# Mutational analysis of a minibinder against TonB

The target is the energy transducer TonB from Variovorax, or possibly a single domain of it. The site is a surface of β-strands and their adjoining loops, and the binder is a miniprotein of 92 residues.

Target sequence: MAACRDLGTPIFPTLVFPRAAREAHQDGWVILEHDVVDGRMTNIRVVASSPQGMFEESVTTWAPSVYFPLQKDGRGCRRPFVFHNQ

Starting design: DINLLMIYILYALFMNFPDLEYDVELEDGDKSAIIRVIDDDKSLTFKLFKKDGKYTLEVLGPKGIPQKSYKSDSPSEIAEIFLKIVKKELGL

Computed backbone of the complex, before any changes:
């Protein structure tokens, strides 16, 4: 089950806070499950999120732009993404 | 609602232990969460909820029986306790 270890630090492009959530002053989080193949996230799905319907699409449409420079493959990865106004 | 606590917990987990395997299950209409953290053949299970204005972290035993409970008005304090337990119990 350690197929998703030692992938290195990915390069994250800017993840934009969704306008509707920002205007509603709504924080949230999304947990993705995905694989990494050829330095990119694949088989991306949301396994948990809150609030429902607020952040999922933003994260899933953004996730393919993340890059893993070590080029190591991984399977069954889980990654949380948080949206918190400071 | 425990949304803010979850944000602090997930951020802490990712920033400190990005390679750990974990599961999250929301319960009771998203008012509580079960987090299981896994490293090889060891696992830890936590229950997170808010009651009477305080965030609560319960450490569950192997049979799902609450073993320890921690409460705070501060989600960051709960996240610090969570990290200390994970680090200690998983030998990280």

The target's strands present the nonpolar side chains of Trp29, Ile31, Pro80 and Val82, along with the charged Arg78. The binder meets them mainly through its first helix and first strand. In each trial, a script applies one or two mutations to the incumbent, the best design so far. All structures are predicted, and every statement about binding rests on a computed assessment of their interfaces rather than on measurement.

## Trial 1: L10P and Y11W

In the binder's first helix, Leu10 lies against target Trp29, Ile31 and Pro80, and Tyr11 against target Val82. Together, L10P and Y11W are predicted to weaken binding greatly, and the starting design remains the incumbent. The variant cannot be placed reliably on the target. Proline probably disrupts the helix, although its effect cannot be separated from that of the bulkier tryptophan.

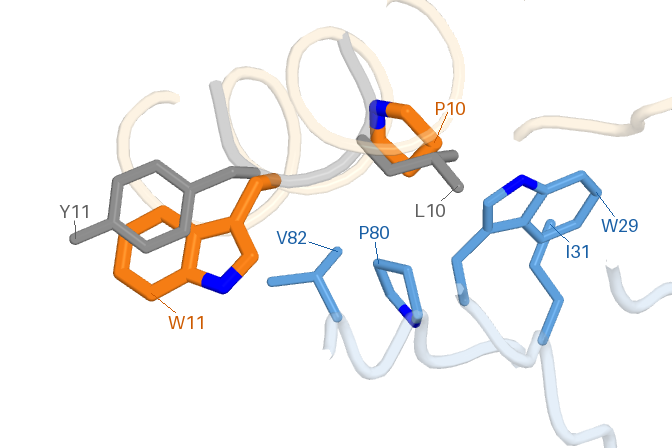
L10P and Y11W, laid onto the earlier design's pose, with old side chains in gray, new ones in orange, and target Trp29, Ile31, Pro80 and Val82 in blue. In every panel, a dashed line is a polar contact in that particular model; the text follows the consensus of the predictions, so the two can differ.

## Trial 2: L10I

L10I exchanges the same leucine, which touches target Trp29, Ile31 and Pro80, for its isomer. Its effect is to reduce predicted binding, and it is discarded. Ile10 still meets target Trp29 and Pro80 but loses Ile31, which suggests that a side chain branching nearer the backbone fills this space less well.

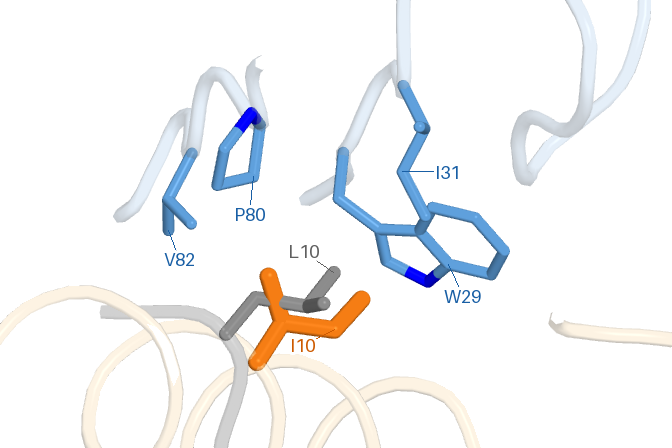
L10I beside target Trp29, Ile31, Pro80 and Val82.

## Trial 3: L10M

L10M offers an unbranched side chain to the nonpolar patch that binder Leu10 covers. Judged against the incumbent, the variant's modelled hold is far looser, and leucine stays. No dependable bound arrangement emerges. Hydrophobicity alone seems insufficient, perhaps because flexible methionine lacks the forked tip of leucine.

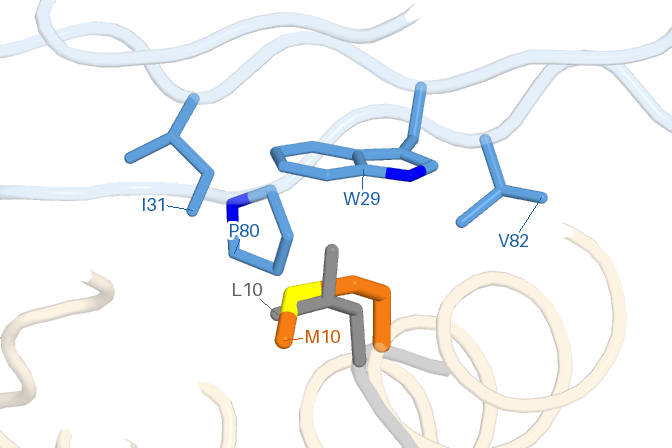
L10M beside target Trp29, Ile31, Pro80 and Val82.

## Trial 4: I2M and Y22F

Binder Ile2, in a loop, has no steady contact with the target, whereas Tyr22, in the first strand, rests on target Ile31 and Arg78. I2M and Y22F together strengthen predicted binding, and both pass into the new incumbent. Met2 likewise finds no steady partner, while Phe22 keeps the tyrosine's contacts and adds target Pro80. Losing the hydroxyl may let the ring settle more closely on nonpolar surface, though the trial isolates neither mutation.

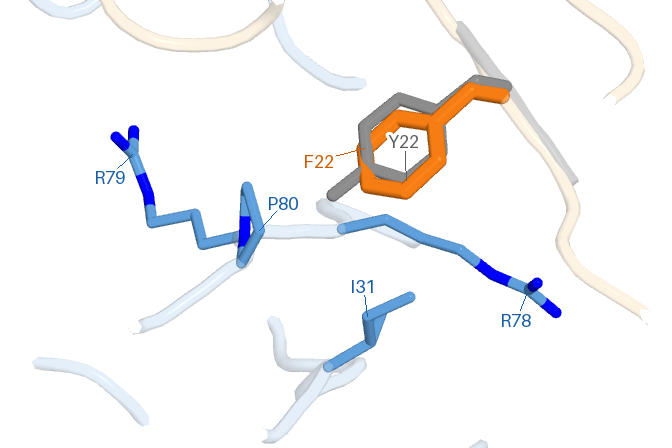
Y22F with target Ile31, Arg78, Arg79 and Pro80.

## Trial 5: D23N and L26T

Along the binder's first strand, Asp23 forms a salt bridge with target Arg78, and Leu26 leans on target Trp29. The net effect of D23N and L26T is to leave computed binding about as it was, so the incumbent stands. Asn23 hydrogen-bonds to the arginine, and Thr26 still touches the tryptophan. Elsewhere, binder Val24 reaches target Trp29 and binder Asp30 hydrogen-bonds to target Ser50, while binder Asn3 loses its bond to the backbone of target Asp27. These changes may offset one another.

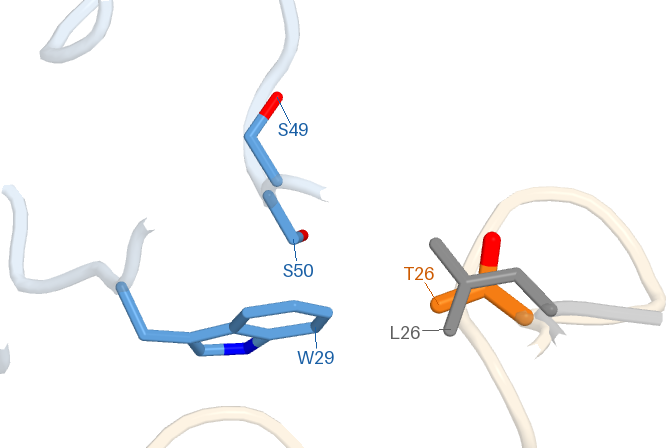
L26T with target Trp29, Ser49 and Ser50.

## Trial 6: G61N

G61N alters a glycine in the binder's fourth strand that makes no lasting contact with the target. The variant's predicted hold is neither appreciably firmer nor looser than the incumbent's, and it is not retained. Asn61 also lies outside the interface. The salt bridge between binder Asp39 and target Arg5 disappears at no evident cost, so it probably contributes little.

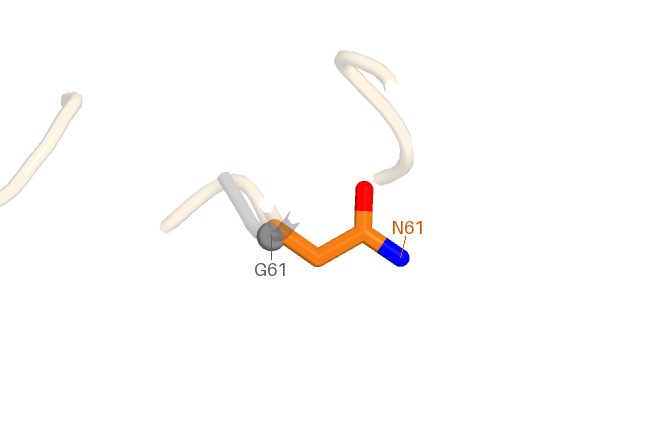
G61N, with no target residue near enough to be drawn.

## Trial 7: D23R

D23R reverses the charge of the binder aspartate that pairs with target Arg78. The mutation leaves predicted binding essentially unchanged, and the incumbent keeps Asp23. The salt bridge gives way to neighbouring positive charges, which would ordinarily be unfavourable. The contacts do not explain this tolerance, but it implies that the pairing is dispensable.

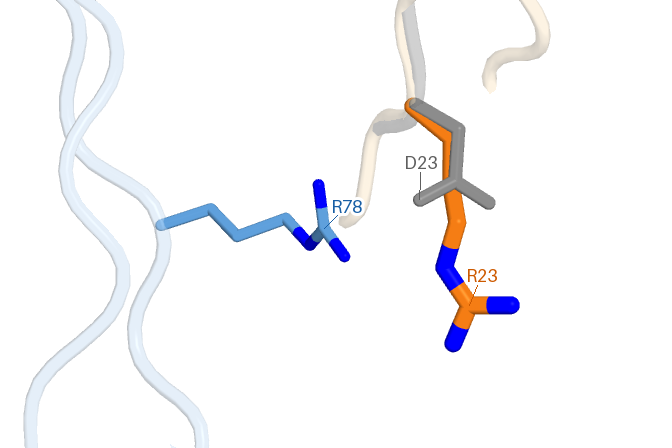
D23R next to target Arg78.

## Trial 8: L10A and D23Q

L10A shortens the binder leucine lying on target Trp29, Ile31 and Pro80, and D23Q neutralises the partner of target Arg78. Their joint effect is to reduce modelled binding sharply, and neither is kept. The prediction yields no trustworthy placement. Since position 23 tolerates even charge reversal, the likelier cause is the nonpolar packing lost with alanine.

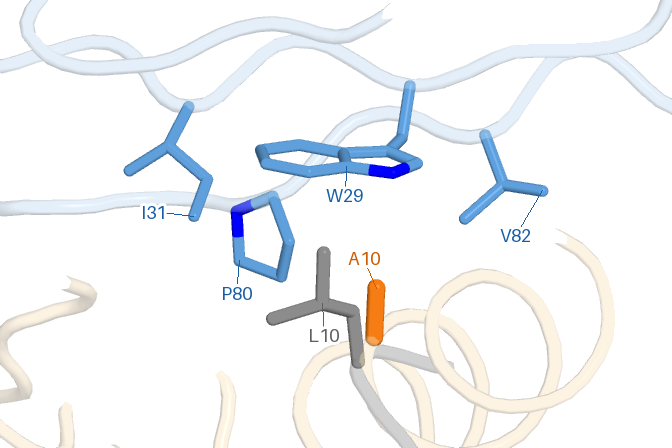
L10A beside target Trp29, Ile31, Pro80 and Val82.

## Trial 9: D23S and L26P

D23S and L26P replace the binder strand residues that engage target Arg78 and Trp29, respectively. Relative to the incumbent, the variant is expected to hold the target more loosely, and it is set aside. Ser23 and Pro26 only graze those partners. Both positions accept other substitutions, so suspicion falls on proline, which lacks a backbone amide hydrogen and often distorts strands, although serine may contribute.

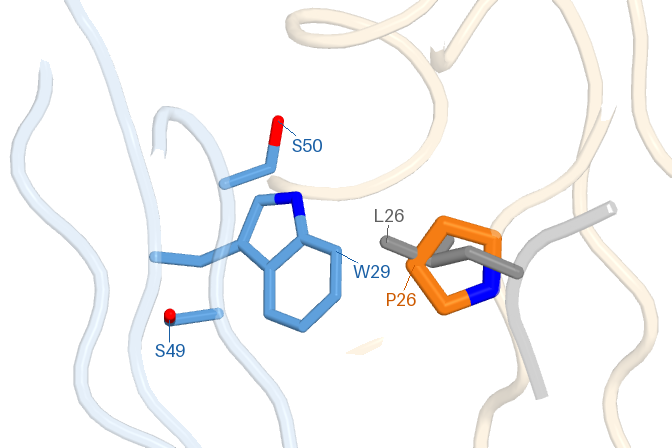
L26P with target Trp29, Ser49 and Ser50.

## Trial 10: F14Y

F14Y adds a hydroxyl to Phe14 of the binder's first helix, which in the incumbent contacts target Arg79 and Pro80. The mutation is predicted to strengthen binding, and the variant becomes the incumbent. Tyr14 remains against the proline and now hydrogen-bonds to the arginine. The gain plausibly comes from adding a polar interaction while preserving the aromatic packing.

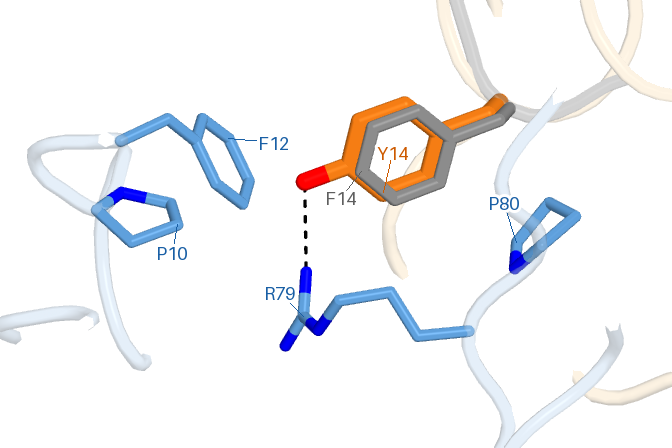
F14Y with target Pro10, Phe12, Arg79 and Pro80.

## Trial 11: L10V

L10V puts a smaller branched residue where binder Leu10 meets target Trp29, Ile31 and Pro80. What it does is cut predicted binding severely, and it is dropped. The bound position of the variant is uncertain. Valine branches near the backbone as isoleucine does and is shorter still, so it probably leaves more of the patch uncovered.

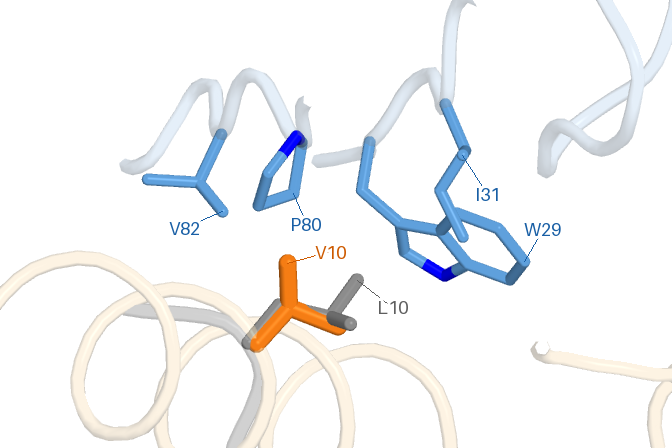
L10V, laid onto the earlier design's pose, with target Trp29, Ile31, Pro80 and Val82.

## Trial 12: N3S

N3S shortens Asn3, at the start of the binder's first helix, which at this stage hydrogen-bonds to target Trp29 and Ser50. The variant's computed hold is looser than the incumbent's, and asparagine stays. Ser3 scarcely reaches either residue, and its side chain is presumably too short to sustain those bonds.

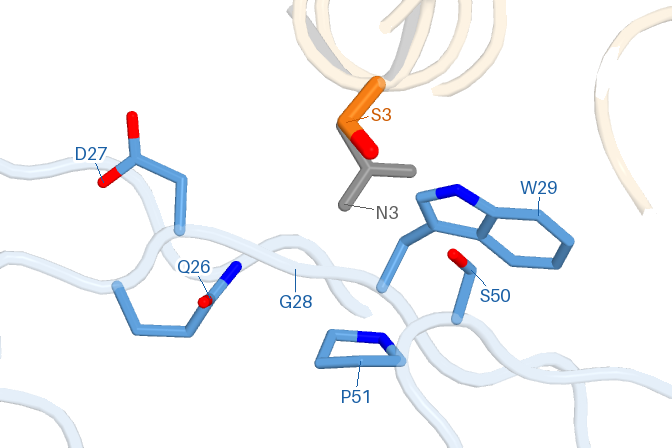
N3S with target Gln26, Asp27, Gly28, Trp29, Ser50 and Pro51.

## Trial 13: I7V

I7V trims a carbon from Ile7, a binder helix residue in contact with target Asp27, Gly28, Trp29, Val82 and His84. The mutation strengthens modelled binding and is carried forward. Val7 retains target Gly28, Val82 and His84 and gives up the others. Meanwhile, binder Asp1 gains a hydrogen bond to target Gln26, and binder Asn3 and Val24 come to rest against target Ser50 and Trp29, respectively. The smaller side chain may allow the surrounding interface to seat more closely.

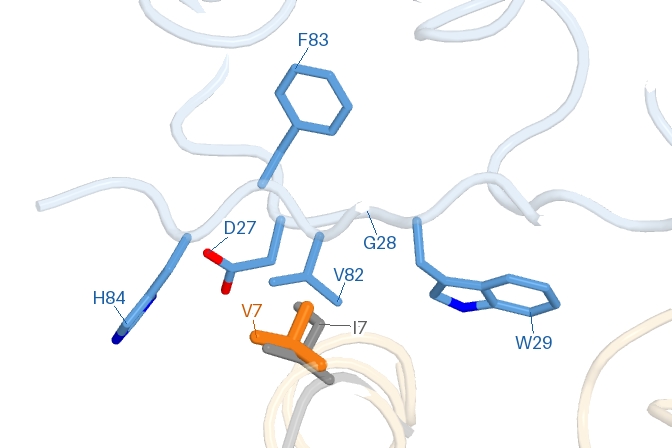
I7V with target Asp27, Gly28, Trp29, Val82, Phe83 and His84.

## Trial 14: L10R and D19S

L10R introduces a charge where binder Leu10 covers the nonpolar patch. D19S removes one from binder Asp19, a loop residue that touches target Arg5 and hydrogen-bonds to the backbone of target Asp6, close to that residue's negative charge. The combined effect is a large reduction in predicted binding, and the incumbent stands. No reliable complex is obtained. Burying arginine among nonpolar groups is the probable cause, but changes in the loop may add to it.

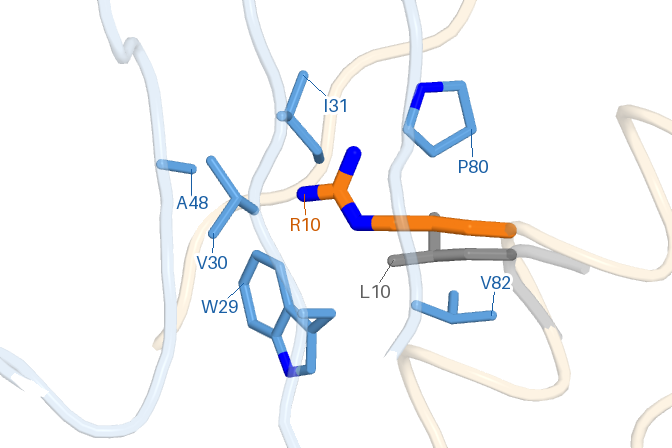
L10R, laid onto the earlier design's pose, with target Trp29, Val30, Ile31, Ala48, Pro80 and Val82.

## Trial 15: F22Y and V24T

In the binder's first strand, Phe22 contacts target Ile31, Arg78 and Pro80, and Val24 contacts target Trp29 and Ile31. With F22Y and V24T, the predicted hold is far looser than the incumbent's, and both are rejected. Tyr22 loses target Arg78 and Thr24 loses target Trp29, although binder Tyr8 newly touches target His84. Each mutation brings a hydroxyl toward the nonpolar surface around target Ile31, where shedding water may be costly. Their separate shares are unknown.

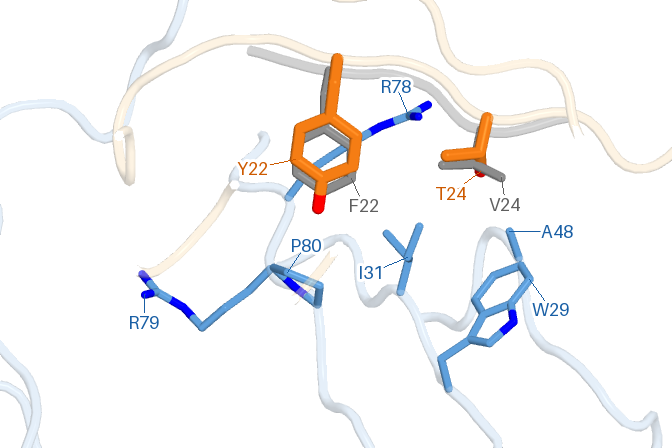
F22Y and V24T with target Trp29, Ile31, Ala48, Arg78, Arg79 and Pro80.

## Trial 16: N3Q

N3Q lengthens binder Asn3, which hydrogen-bonds to target Trp29 and Ser50 and also lies against the serine. Its effect is to lower computed binding, and it is not adopted. Gln3 preserves these interactions and adds contact with target Asp27, but binder Asp1 loses its bond to target Gln26. The longer side chain may displace the binder's amino terminus. Taken with N3S, this suggests that length matters at position 3.

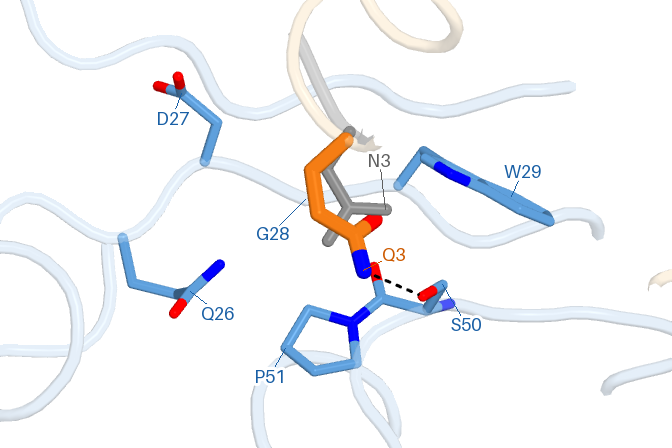
N3Q with target Gln26, Asp27, Gly28, Trp29, Ser50 and Pro51.

## Trial 17: F22V and D30S

F22V removes the binder ring that spans target Ile31, Arg78 and Pro80, and D30S alters a binder loop residue that only brushes target Gln52. Judged against the incumbent, the variant's modelled hold is much looser, and it is discarded. Val22 keeps target Pro80 and forms a backbone-to-backbone hydrogen bond with Arg78 but loses Ile31, while Ser30 has no steady partner.

Binder Val7 and Asp23 gain packing against target Asp27 and Arg78, whereas binder Asp1 loses its bond to target Gln26, and binder Asn3 and Leu4 lose packing against target Ser50 and His84. Removal of the ring probably shifts the interface, though D30S is not tested alone.

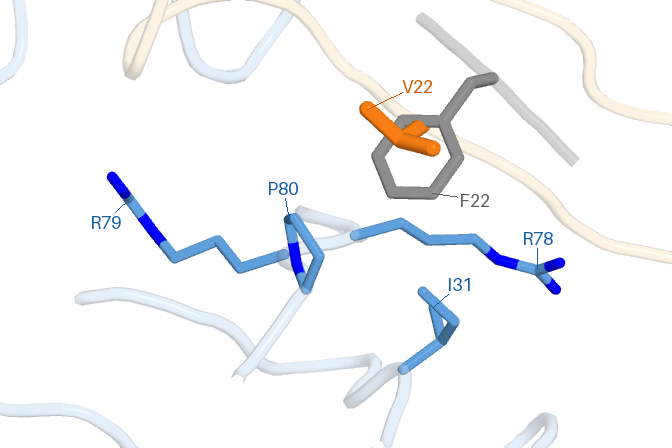
F22V with target Ile31, Arg78, Arg79 and Pro80.

## The design carrying I2M, I7V, F14Y and Y22F

The best design overall is the incumbent established in trial 13. It is predicted to bind far better than the starting design, and its interface is modelled with confidence.

Final design: DMNLLMVYILYALYMNFPDLEFDVELEDGDKSAIIRVIDDDKSLTFKLFKKDGKYTLEVLGPKGIPQKSYKSDSPSEIAEIFLKIVKKELGL

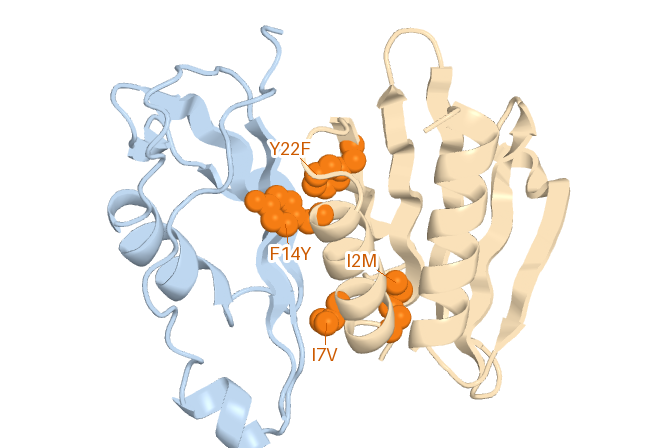
The whole final complex, with the target in pale blue, the binder in pale orange, and side chains that differ from the start as orange spheres.

## What the target asks of a binder

The predictions favour a closely fitted nonpolar cover over target Trp29, Ile31 and Pro80. Binder Leu10 is central to it, since even isoleucine, methionine and valine fare worse. Beside it, the favoured strand carries Phe22 and Val24, although the evidence for both comes from paired mutations. Binder Met6 and Tyr11 extend the packing on target Trp29 and Val82, but their individual contributions are untested.

Around this core, the predictions favour a compact valine at binder position 7 opposite target Gly28, an asparagine at position 3 to hydrogen-bond with target Trp29 and Ser50, and a tyrosine at position 14 to hydrogen-bond with target Arg79. Charge at binder position 23 appears to matter little. They disfavour replacing Leu10 and either shortening or lengthening Asn3. With less certainty, they also argue against proline in the contacting helix or strand, loss of the ring at position 22, and hydroxyls introduced together at positions 22 and 24.